# Antibody designs against a RinA family transcriptional activator

Our target was a RinA family phage transcriptional activator from Anaerovibrio.

Target sequence: MRKPADKRIRTVEWVLYNEQVLRVAVEEERERETVDTGKDPTARTAVRHATPIKSLMVEGREILKPEKWLHMLELVHEHIPKGDMKNVLQARYKRREHYRVTCRKLCMSQSKYQNTIRRIREYAQMVAIQEGLIKIVE

Starting antibody Fv, numbered sequentially along each chain: VH: QVQLQQSGPELVRPGASVKISCKASGYTFTSYIMNWVKQRPGQGLEWIGWIFVFNGDTKYNEKFKGKATLTVDKSSSTAFMQLSSLTSEDSAVYFCATRDLSLEEYWGQGTTVTVSS VL: DIVMTQAAFSNPVTLGTSASISCRSSKSLVESPDYIMLYWYLQRPGQSPQLLIYRASKRASGVPDRFSGSGSGTDFALRISRVEAEDVGVYYCGQNLDGSWTFGTGTKLELK

Co-folded model of the target and the binder:
């Protein structure tokens, strides 16, 4: 009998993998808002500051606070320093590279790779909690 | 409020070692890089190295390998830099620095090390 | 080794006018379009350095909008509009392209 998956971990993992898809969805929503307000004849508000997007449906998944999730990704990529952890972060989540290729390129054992992935997930989860995107559950 | 409080001034003899501390408060110490920077009197900034407190990884400026050793004590939220085999070239102000989740950067007040015969 | 080059002094400026400080790197600092690994710092007399600009053009939190960064590749500039007395100090550019930091030698902002 499997334990229930922690849904907060699944959201963090999905966002790590799907940065570009999420970014495009946010950009498209902003364009829709601009087009709608661009039909407004008043010159005073030709460019409106958009309010934060509350949620988006992205590939059948509801993403709450999608702009804050993109900010979480920015923080993860900014704060993880260059080295093995950064190299694995970029290989797995930006390039979606198969682990065997990454292990060969980095001269890294599969167990070290898996431990590095676990560390990346833990770090991203910590950042998401600190940003108020997920809550600590008992 | 984020604060980095460094240990006080050090007057040391050539050939000795010194250990400088940087105590962090007001943020999650384990989430960030701690950088160390040297500044000799009237001169610019020289990066020594960093430690990623999250996992203990370090990187050093090649010039400081064998001179500086970076460590942390997570339980006291304190970063340390040890300088060994001191010479007059090591007389400087040494800073610790980190960045929080708001991408604000915080610097310690500096620790003056004077190497004197 | 990435060398960061700055002039030691800016052209002297009058309070309330603008200043520009240049920085050149020996290698392109562009990691990707959103990641230009160039940073600007101010060190006021007797103080620790303060981050002004990260990733070439992004203003750090709490930094006034009269500070702006520009440039890409190897040539960068920090612009200060409406210079104030508290802007006096030494400005450093720094790079972190490969995980190592190097700083320029600093440019002192002078007032007339």
């Amino acid at each position: 009998m499997r334990k229930p998956a922690d849904k907060r971990i699944r959201t963090v993992e999905w966002v790590l993998y799907n940065e570009q898809v999420l970014r495009v969805a946010v950009e498209e929503e902003r364009e829709r808002e601009t087009v709608d307000t661009g039909k407004d004849p008043t010159a005073r508000t030709a460019v409106r500051h958009a309010t934060p997007i509350k949620s988006l449906m992205v590939e059948g998944r509801e993403i709450l606070k999608p702009e804050k999730w993109l900010h979480m990704l920015e923080l993860v990529h900014e704060h993880i320093p260059k080295g093995d952890m950064k190299n694995v972060l970029q290989a797995r989540y930006k390039r979606r590279e198969h682990y065997r290729v990454t292990c060969r390129k980095l001269c890294m054992s599969q167990s070290k790779y898996q431990n590095t992935i676990r560390r990346i997930r833990e770090y991203a989860q910590m950042v998401a909690i600190q940003e108020g995107l997920i809550k600590i559950v008992e | 409020q984020v604060q980095l409080q460094q240990s006080g001034p050090e007057l040391v003899r050539p050939g000795a070692s010194v250990k400088i501390s940087c105590k962090a408060s007001g943020y999650t110490f384990t989430s960030y890089i701690m950088n160390w920077v040297k500044q000799r009197p009237g001169q610019g900034l020289e990066w020594i190295g960093w430690i990623f407190v999250f996992n203990g990884d370090t990187k050093y400026n090649e010039k400081f390998k064998g001179k500086a050793t970076l460590t942390v004590d997570k339980s006291s939220s304190t970063a340390f830099m040890q300088l060994s085999s001191l010479t007059s070239e090591d007389s400087a102000v040494y800073f610790c620095a980190t960045r929080d989740l708001s991408l604000e950067e915080y610097w310690g007040q500096g620790t003056t090390v004077t190497v004197s015969s | 080794d990435i060398v960061m080059t700055q002039a030691a002094f800016s052209n002297p400026v009058t309070l309330g006018t603008s200043a520009s400080i240049s920085c050149r790197s020996s290698k392109s600092l562009v990691e990707s379009p959103d990641y230009i690994m160039l940073y600007w710092y101010l060190q006021r007399p007797g103080q620790s350095p303060q981050l002004l600009i990260y990733r070439a053009s992004k203003r750090a939190s709490g930094v006034p909008d009269r500070f702006s960064g520009s440039g890409s590749g190897t040539d960068f500039a920090l612009r200060i509009s409406r210079v104030e007395a508290e802007d006096v100090g030494v400005y450093y550019c720094g790079q972190n392209l490969d995980g190592s930091w190097t700083f320029g030698t600093g440019t002192k902002l002078e007032l007339k």

Nothing was measured in a lab: the structures were predicted, and each effect was called from the model's assessment of the interface.

## 1. Heavy F52Y

We began in CDR-H2 with heavy F52Y, which was predicted to be strongly deleterious. In the starting design, our first incumbent, heavy Phe52 nestled against the target's Pro81, Met85 and Tyr123. With tyrosine, the model could no longer place the antibody reliably. Perhaps this largely nonpolar patch had no room or partner for a hydroxyl.

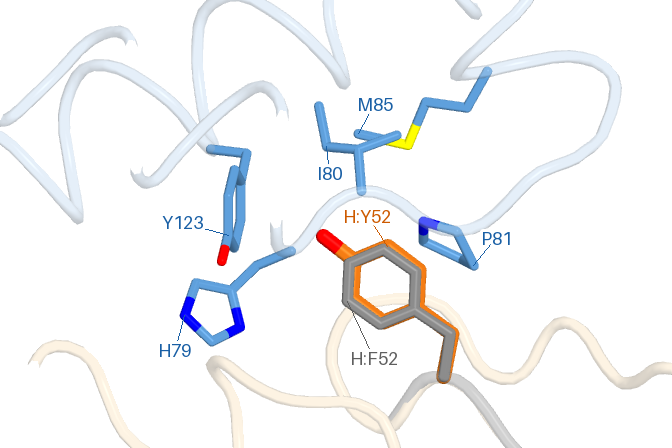
Heavy F52Y, with the old side chain in gray, the new one in orange, and target residues including Pro81, Met85 and Tyr123 in blue. Each close-up shows one of several predicted models, with close polar atoms joined by dashes; a bond that most other predictions lack is treated as absent in the text.

## 2. Heavy F52L

At the same position, heavy F52L was predicted to be highly deleterious. Again, no dependable binding mode emerged. Leucine was nonpolar too, so the two results suggested that the patch needed the size and flat shape of a plain phenyl ring.

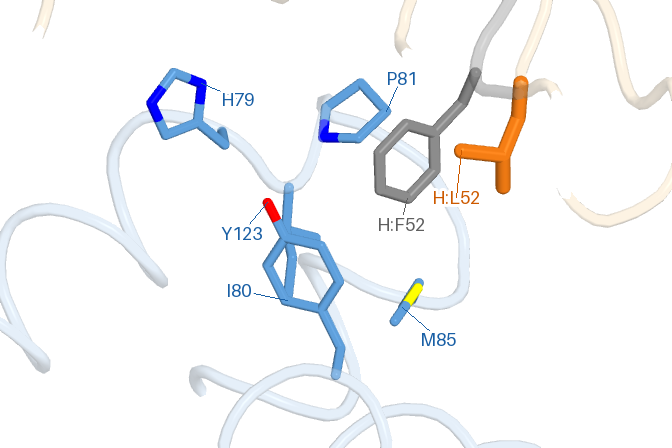
Heavy F52L, superimposed on the earlier design's pose, near target Pro81, Met85 and Tyr123.

## 3. Heavy F54W

Two residues along, heavy F54W was predicted to be deleterious. Heavy Phe54 had lain against target Met85, Arg119, Tyr123 and Met126, and tryptophan traded Met126 for Glu122. Elsewhere, heavy Asp57 gained a salt bridge to target Arg119, while heavy Tyr32 lost its hydrogen bond to target Gln130. The larger ring may have shifted the fit.

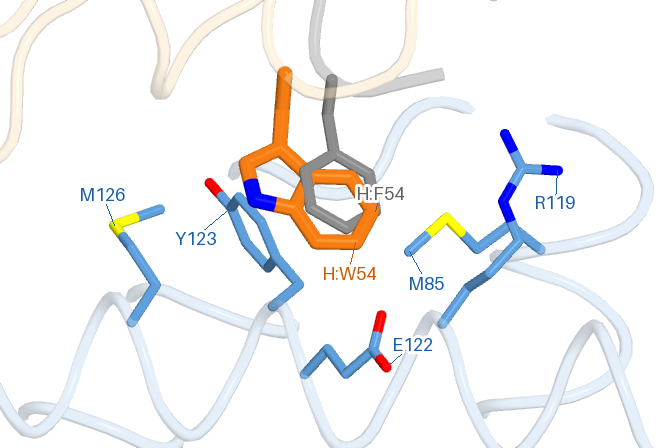
Heavy F54W among target Met85, Arg119, Glu122, Tyr123 and Met126.

## 4. Heavy F54Y

What about heavy F54Y? This replacement was also predicted to be deleterious. Tyrosine kept target Tyr123 and Met126 but let go of Met85 and Arg119, as though its hydroxyl stopped the ring from settling in.

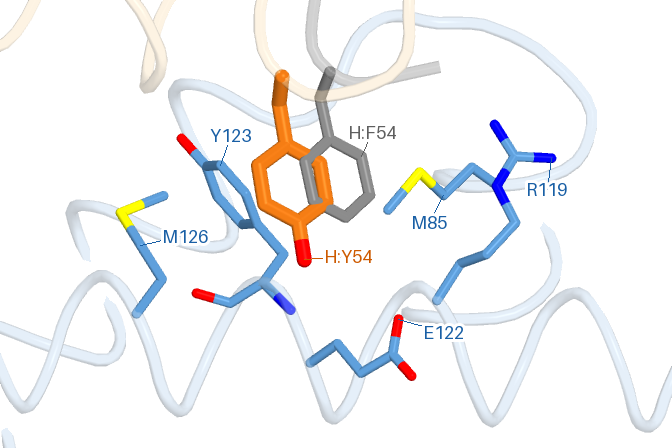
Heavy F54Y beside target Met85, Arg119, Tyr123 and Met126.

## 5. Heavy F52W and F54Y, light Y39F

The next design combined heavy F52W, heavy F54Y and light Y39F, and was predicted to be strongly deleterious. Both CDR-H2 phenylalanines had been well packed, whereas light Tyr39 in CDR-L1 had only grazed target Glu78. The new complex was too uncertain to interpret. Crowding in CDR-H2 was plausible, but no single replacement could take the blame.

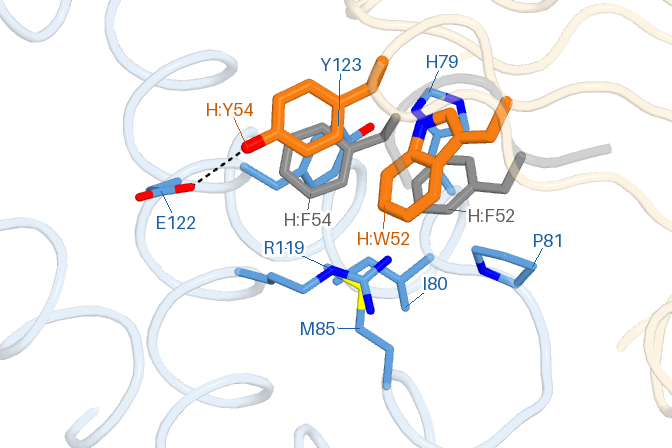
Heavy F52W and F54Y with target Pro81, Met85, Arg119 and Tyr123.

## 6. Heavy W50M and D100F, light R55H

Together, heavy W50M, heavy D100F and light R55H were predicted to be severely deleterious. In the incumbent, heavy Trp50 in CDR-H2 rested on target Pro81, heavy Asp100 in CDR-H3 made a backbone hydrogen bond to target His79, and light Arg55 in CDR-L2 formed a salt bridge with target Glu74. Without a trustworthy new pose, we could not tell which change mattered.

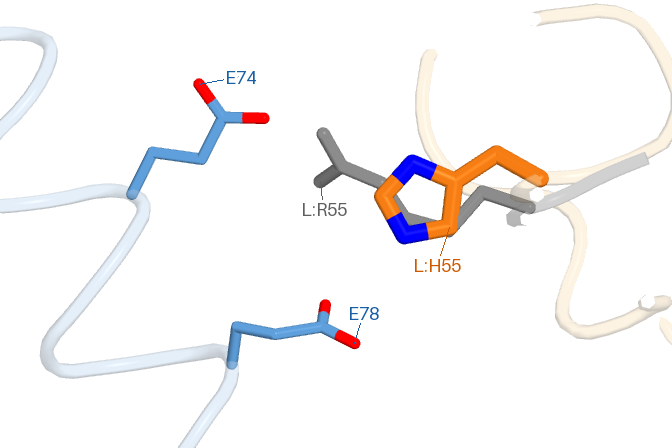
Light R55H, overlaid on the earlier design's pose, near target Glu74 and Glu78.

## 7. Heavy T30E, I33V and L101F

Heavy T30E, I33V and L101F were jointly predicted to be beneficial, and this design became the incumbent. In CDR-H1, position 30 still brushed target Met126 and position 33 still met Pro81. In CDR-H3, Phe101 kept leucine's contacts with target Leu75, Val127 and Gln130 and added His79. The ring may have filled that helical surface better, although it was never tested alone.

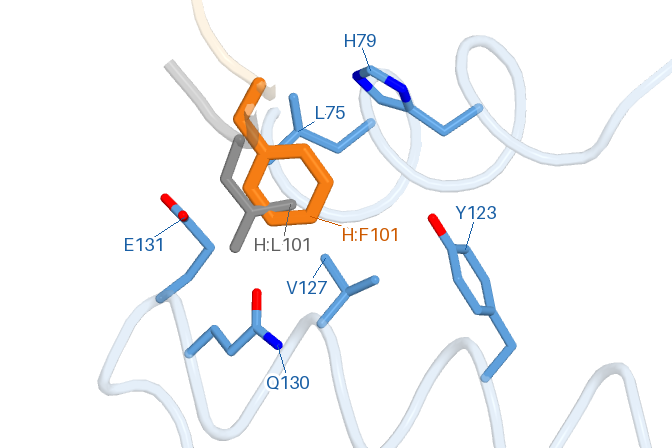
Heavy L101F among target Leu75, His79, Val127 and Gln130.

## 8. Heavy Y32F

In CDR-H1, heavy Y32F was predicted to be beneficial and was carried forward. Both rings leaned on target His79, so the contacts did not explain the gain. The tyrosine's original hydrogen bond to target Gln130 was already absent from the incumbent, which may have made its hydroxyl dispensable.

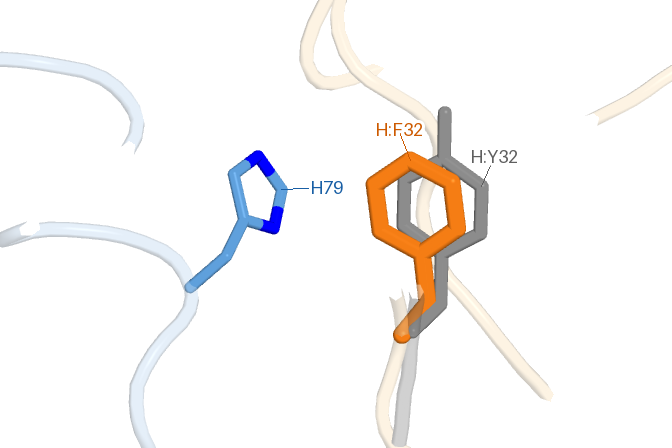
Heavy Y32F next to target His79.

## 9. Heavy D100Q

Back in CDR-H3, heavy D100Q was predicted to be strongly deleterious, and it left no reliable pose. Aspartate had bonded to target His79 through its backbone, which glutamine could in principle have done too. The short acidic side chain may therefore have served another purpose, such as shaping the loop.

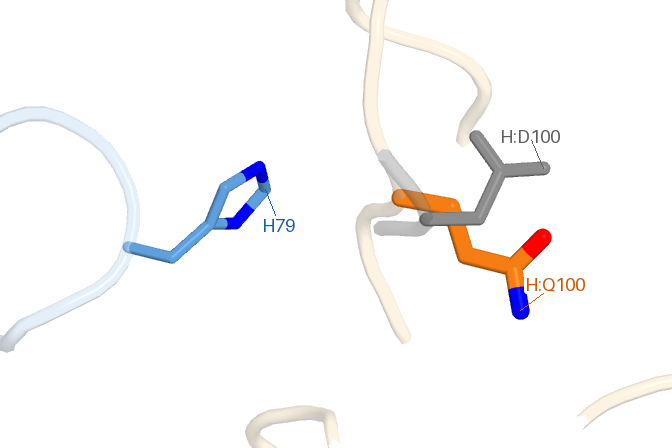
Heavy D100Q, placed on the earlier design's pose, beside target His79.

## 10. Heavy S31E

Heavy S31E, in CDR-H1, was predicted to be deleterious. The backbone hydrogen bond to target Tyr123 survived, but serine's hydrogen bond to Gln130 gave way to packing against Met126 and Gln130. Heavy Thr28 picked up a bond to that glutamine, apparently without making up the difference. A small polar side chain seemed the better fit.

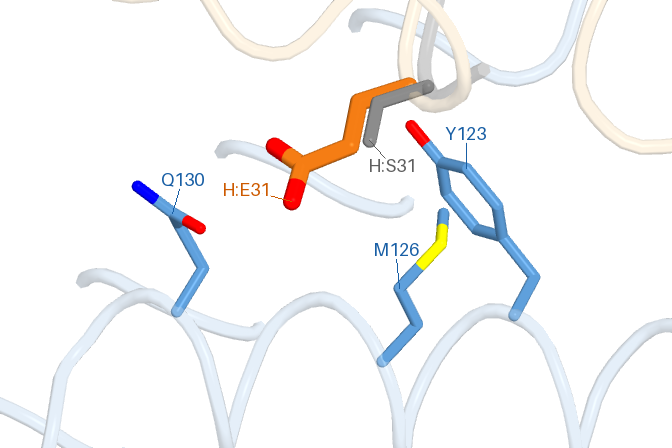
Heavy S31E with target Tyr123, Met126 and Gln130.

## 11. Heavy F32H

Next door, heavy F32H was predicted to be beneficial, giving us a new incumbent. Histidine only skimmed target His79, where phenylalanine had packed, and heavy Asp100 lost its backbone hydrogen bond to the same residue. These reduced contacts offered no explanation for the improvement.

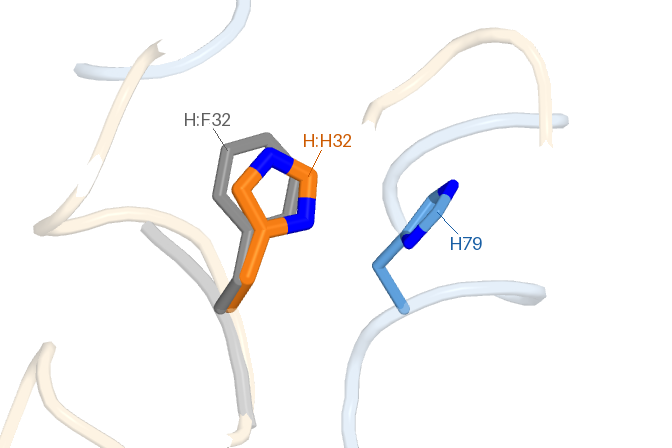
Heavy F32H alongside target His79.

## 12. Heavy S31Y and F54G

Pairing heavy S31Y with heavy F54G was predicted to be highly deleterious. Heavy Tyr31 lay against target Tyr123 and Met126 but made neither of serine's hydrogen bonds. Glycine surrendered the whole footprint of heavy Phe54, which by then included target Glu122. Heavy Leu103 did gain contact with target His79, but either loss could have outweighed that.

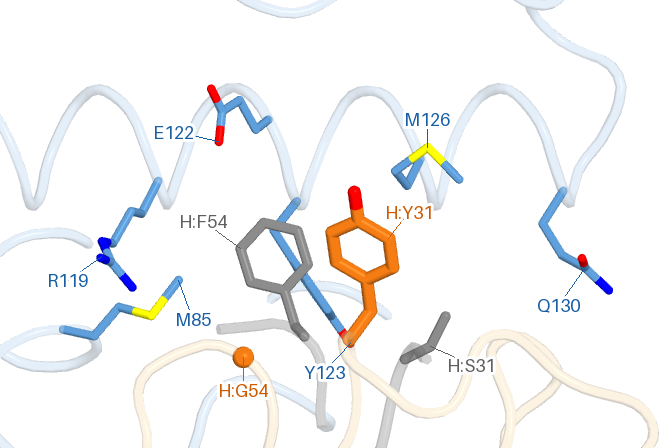
Heavy S31Y and F54G near target Met85, Arg119, Tyr123, Met126 and Gln130.

## 13. Heavy T28N and F54I, light L97Y

A design with heavy T28N, heavy F54I and light L97Y was predicted to be strongly deleterious. Heavy position 28 stayed against target Gln130, and light position 97, in CDR-L3, kept its backbone hydrogen bond to target Lys82. Heavy Ile54, however, reached only target Tyr123 and Met126. That smaller footprint made it the natural suspect, though its effect was not isolated.

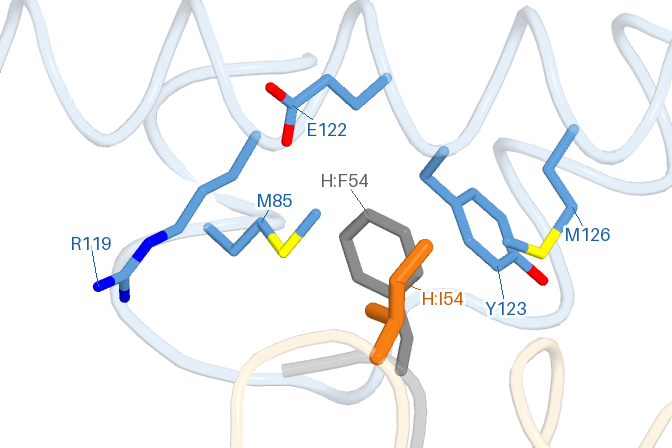
Heavy F54I with target Met85, Arg119, Glu122, Tyr123 and Met126.

## 14. Heavy N55H

In CDR-H2, heavy N55H was predicted to be deleterious. Asparagine had scarcely reached target Met85 and Arg119, while histidine pressed against both and hydrogen-bonded to the Arg119 backbone. So why the setback? Heavy Phe54 lost those same two partners, suggesting that histidine had displaced a more valuable neighbor.

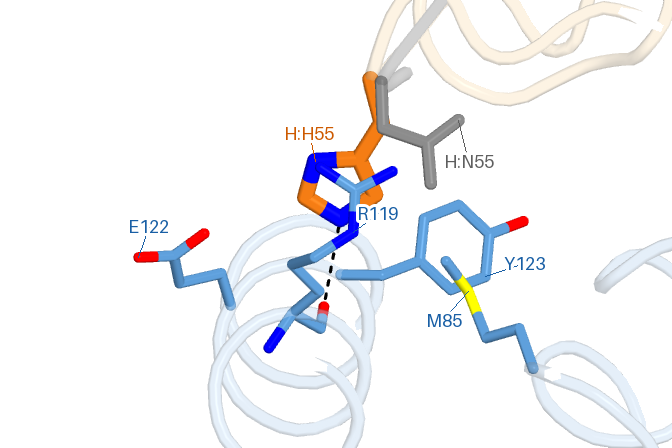
Heavy N55H beside target Met85, Arg119, Glu122 and Tyr123.

## 15. Light Y35R and N96D

Light Y35R and light N96D together were predicted to be beneficial, and both were kept. In CDR-L1, Arg35 turned a glancing contact with target Glu78 into a salt bridge. In CDR-L3, Asp96 lost asparagine's backbone hydrogen bond to target Lys82. Meanwhile, heavy Phe54 and Phe101 gained backbone hydrogen bonds to target Arg119 and His79, respectively. The new charge pair was an appealing explanation, but the replacements were not tested separately.

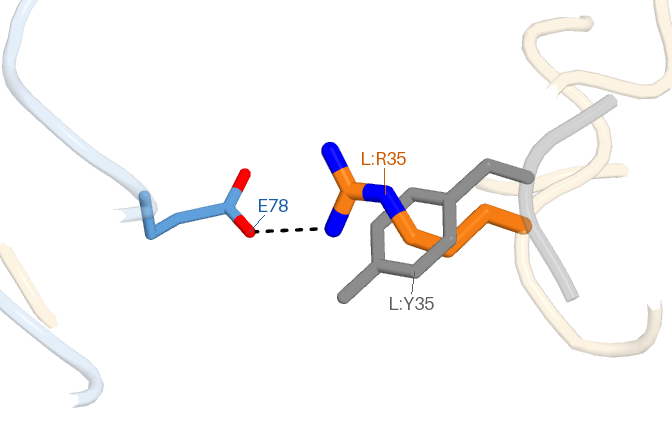
Light Y35R facing target Glu78.

## What the predictions favored

That last design was the best overall, and its replacements were collectively predicted to be strongly beneficial relative to the start. It carried heavy T30E, Y32H, I33V and L101F with light Y35R and N96D, and its interface was modelled with confidence.

Final sequence: VH: QVQLQQSGPELVRPGASVKISCKASGYTFESHVMNWVKQRPGQGLEWIGWIFVFNGDTKYNEKFKGKATLTVDKSSSTAFMQLSSLTSEDSAVYFCATRDFSLEEYWGQGTTVTVSS VL: DIVMTQAAFSNPVTLGTSASISCRSSKSLVESPDRIMLYWYLQRPGQSPQLLIYRASKRASGVPDRFSGSGSGTDFALRISRVEAEDVGVYYCGQDLDGSWTFGTGTKLELK

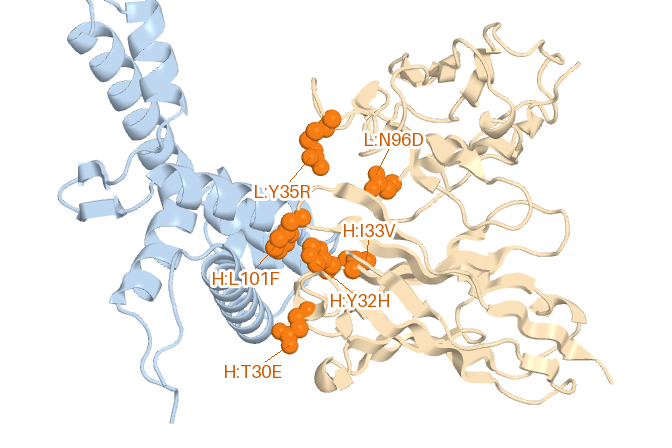
The whole final complex, with the target in pale blue, the antibody in pale orange, and side chains that differ from the start as orange spheres.

So what did this target want from a binder? Above all, the predictions favored phenylalanine at heavy 52 and 54, covering the target's surface from Ile80, Pro81 and Met85 across to the helix bearing Arg119, Tyr123 and Met126. Heavy Trp50 and a small nonpolar residue at heavy 33 added packing on target Pro81, while heavy Phe101 covered target Leu75, His79 and Val127.

Around that core, they favored a small serine at heavy 31, hydrogen-bonded to target Tyr123 and Gln130, along with histidine at heavy 32 and aspartate at heavy 100 for less visible reasons. In the best design, the light chain supplied complementary charges: Glu31 for target Lys82, and Arg35 and Arg55 for target Glu78.

The predictions argued against adding a hydroxyl to either CDR-H2 phenylalanine, changing the size of those rings, lengthening the side chain at heavy 31 or 100, or crowding heavy Phe54 from position 55. A new contact had to be weighed against what its neighbors gave up.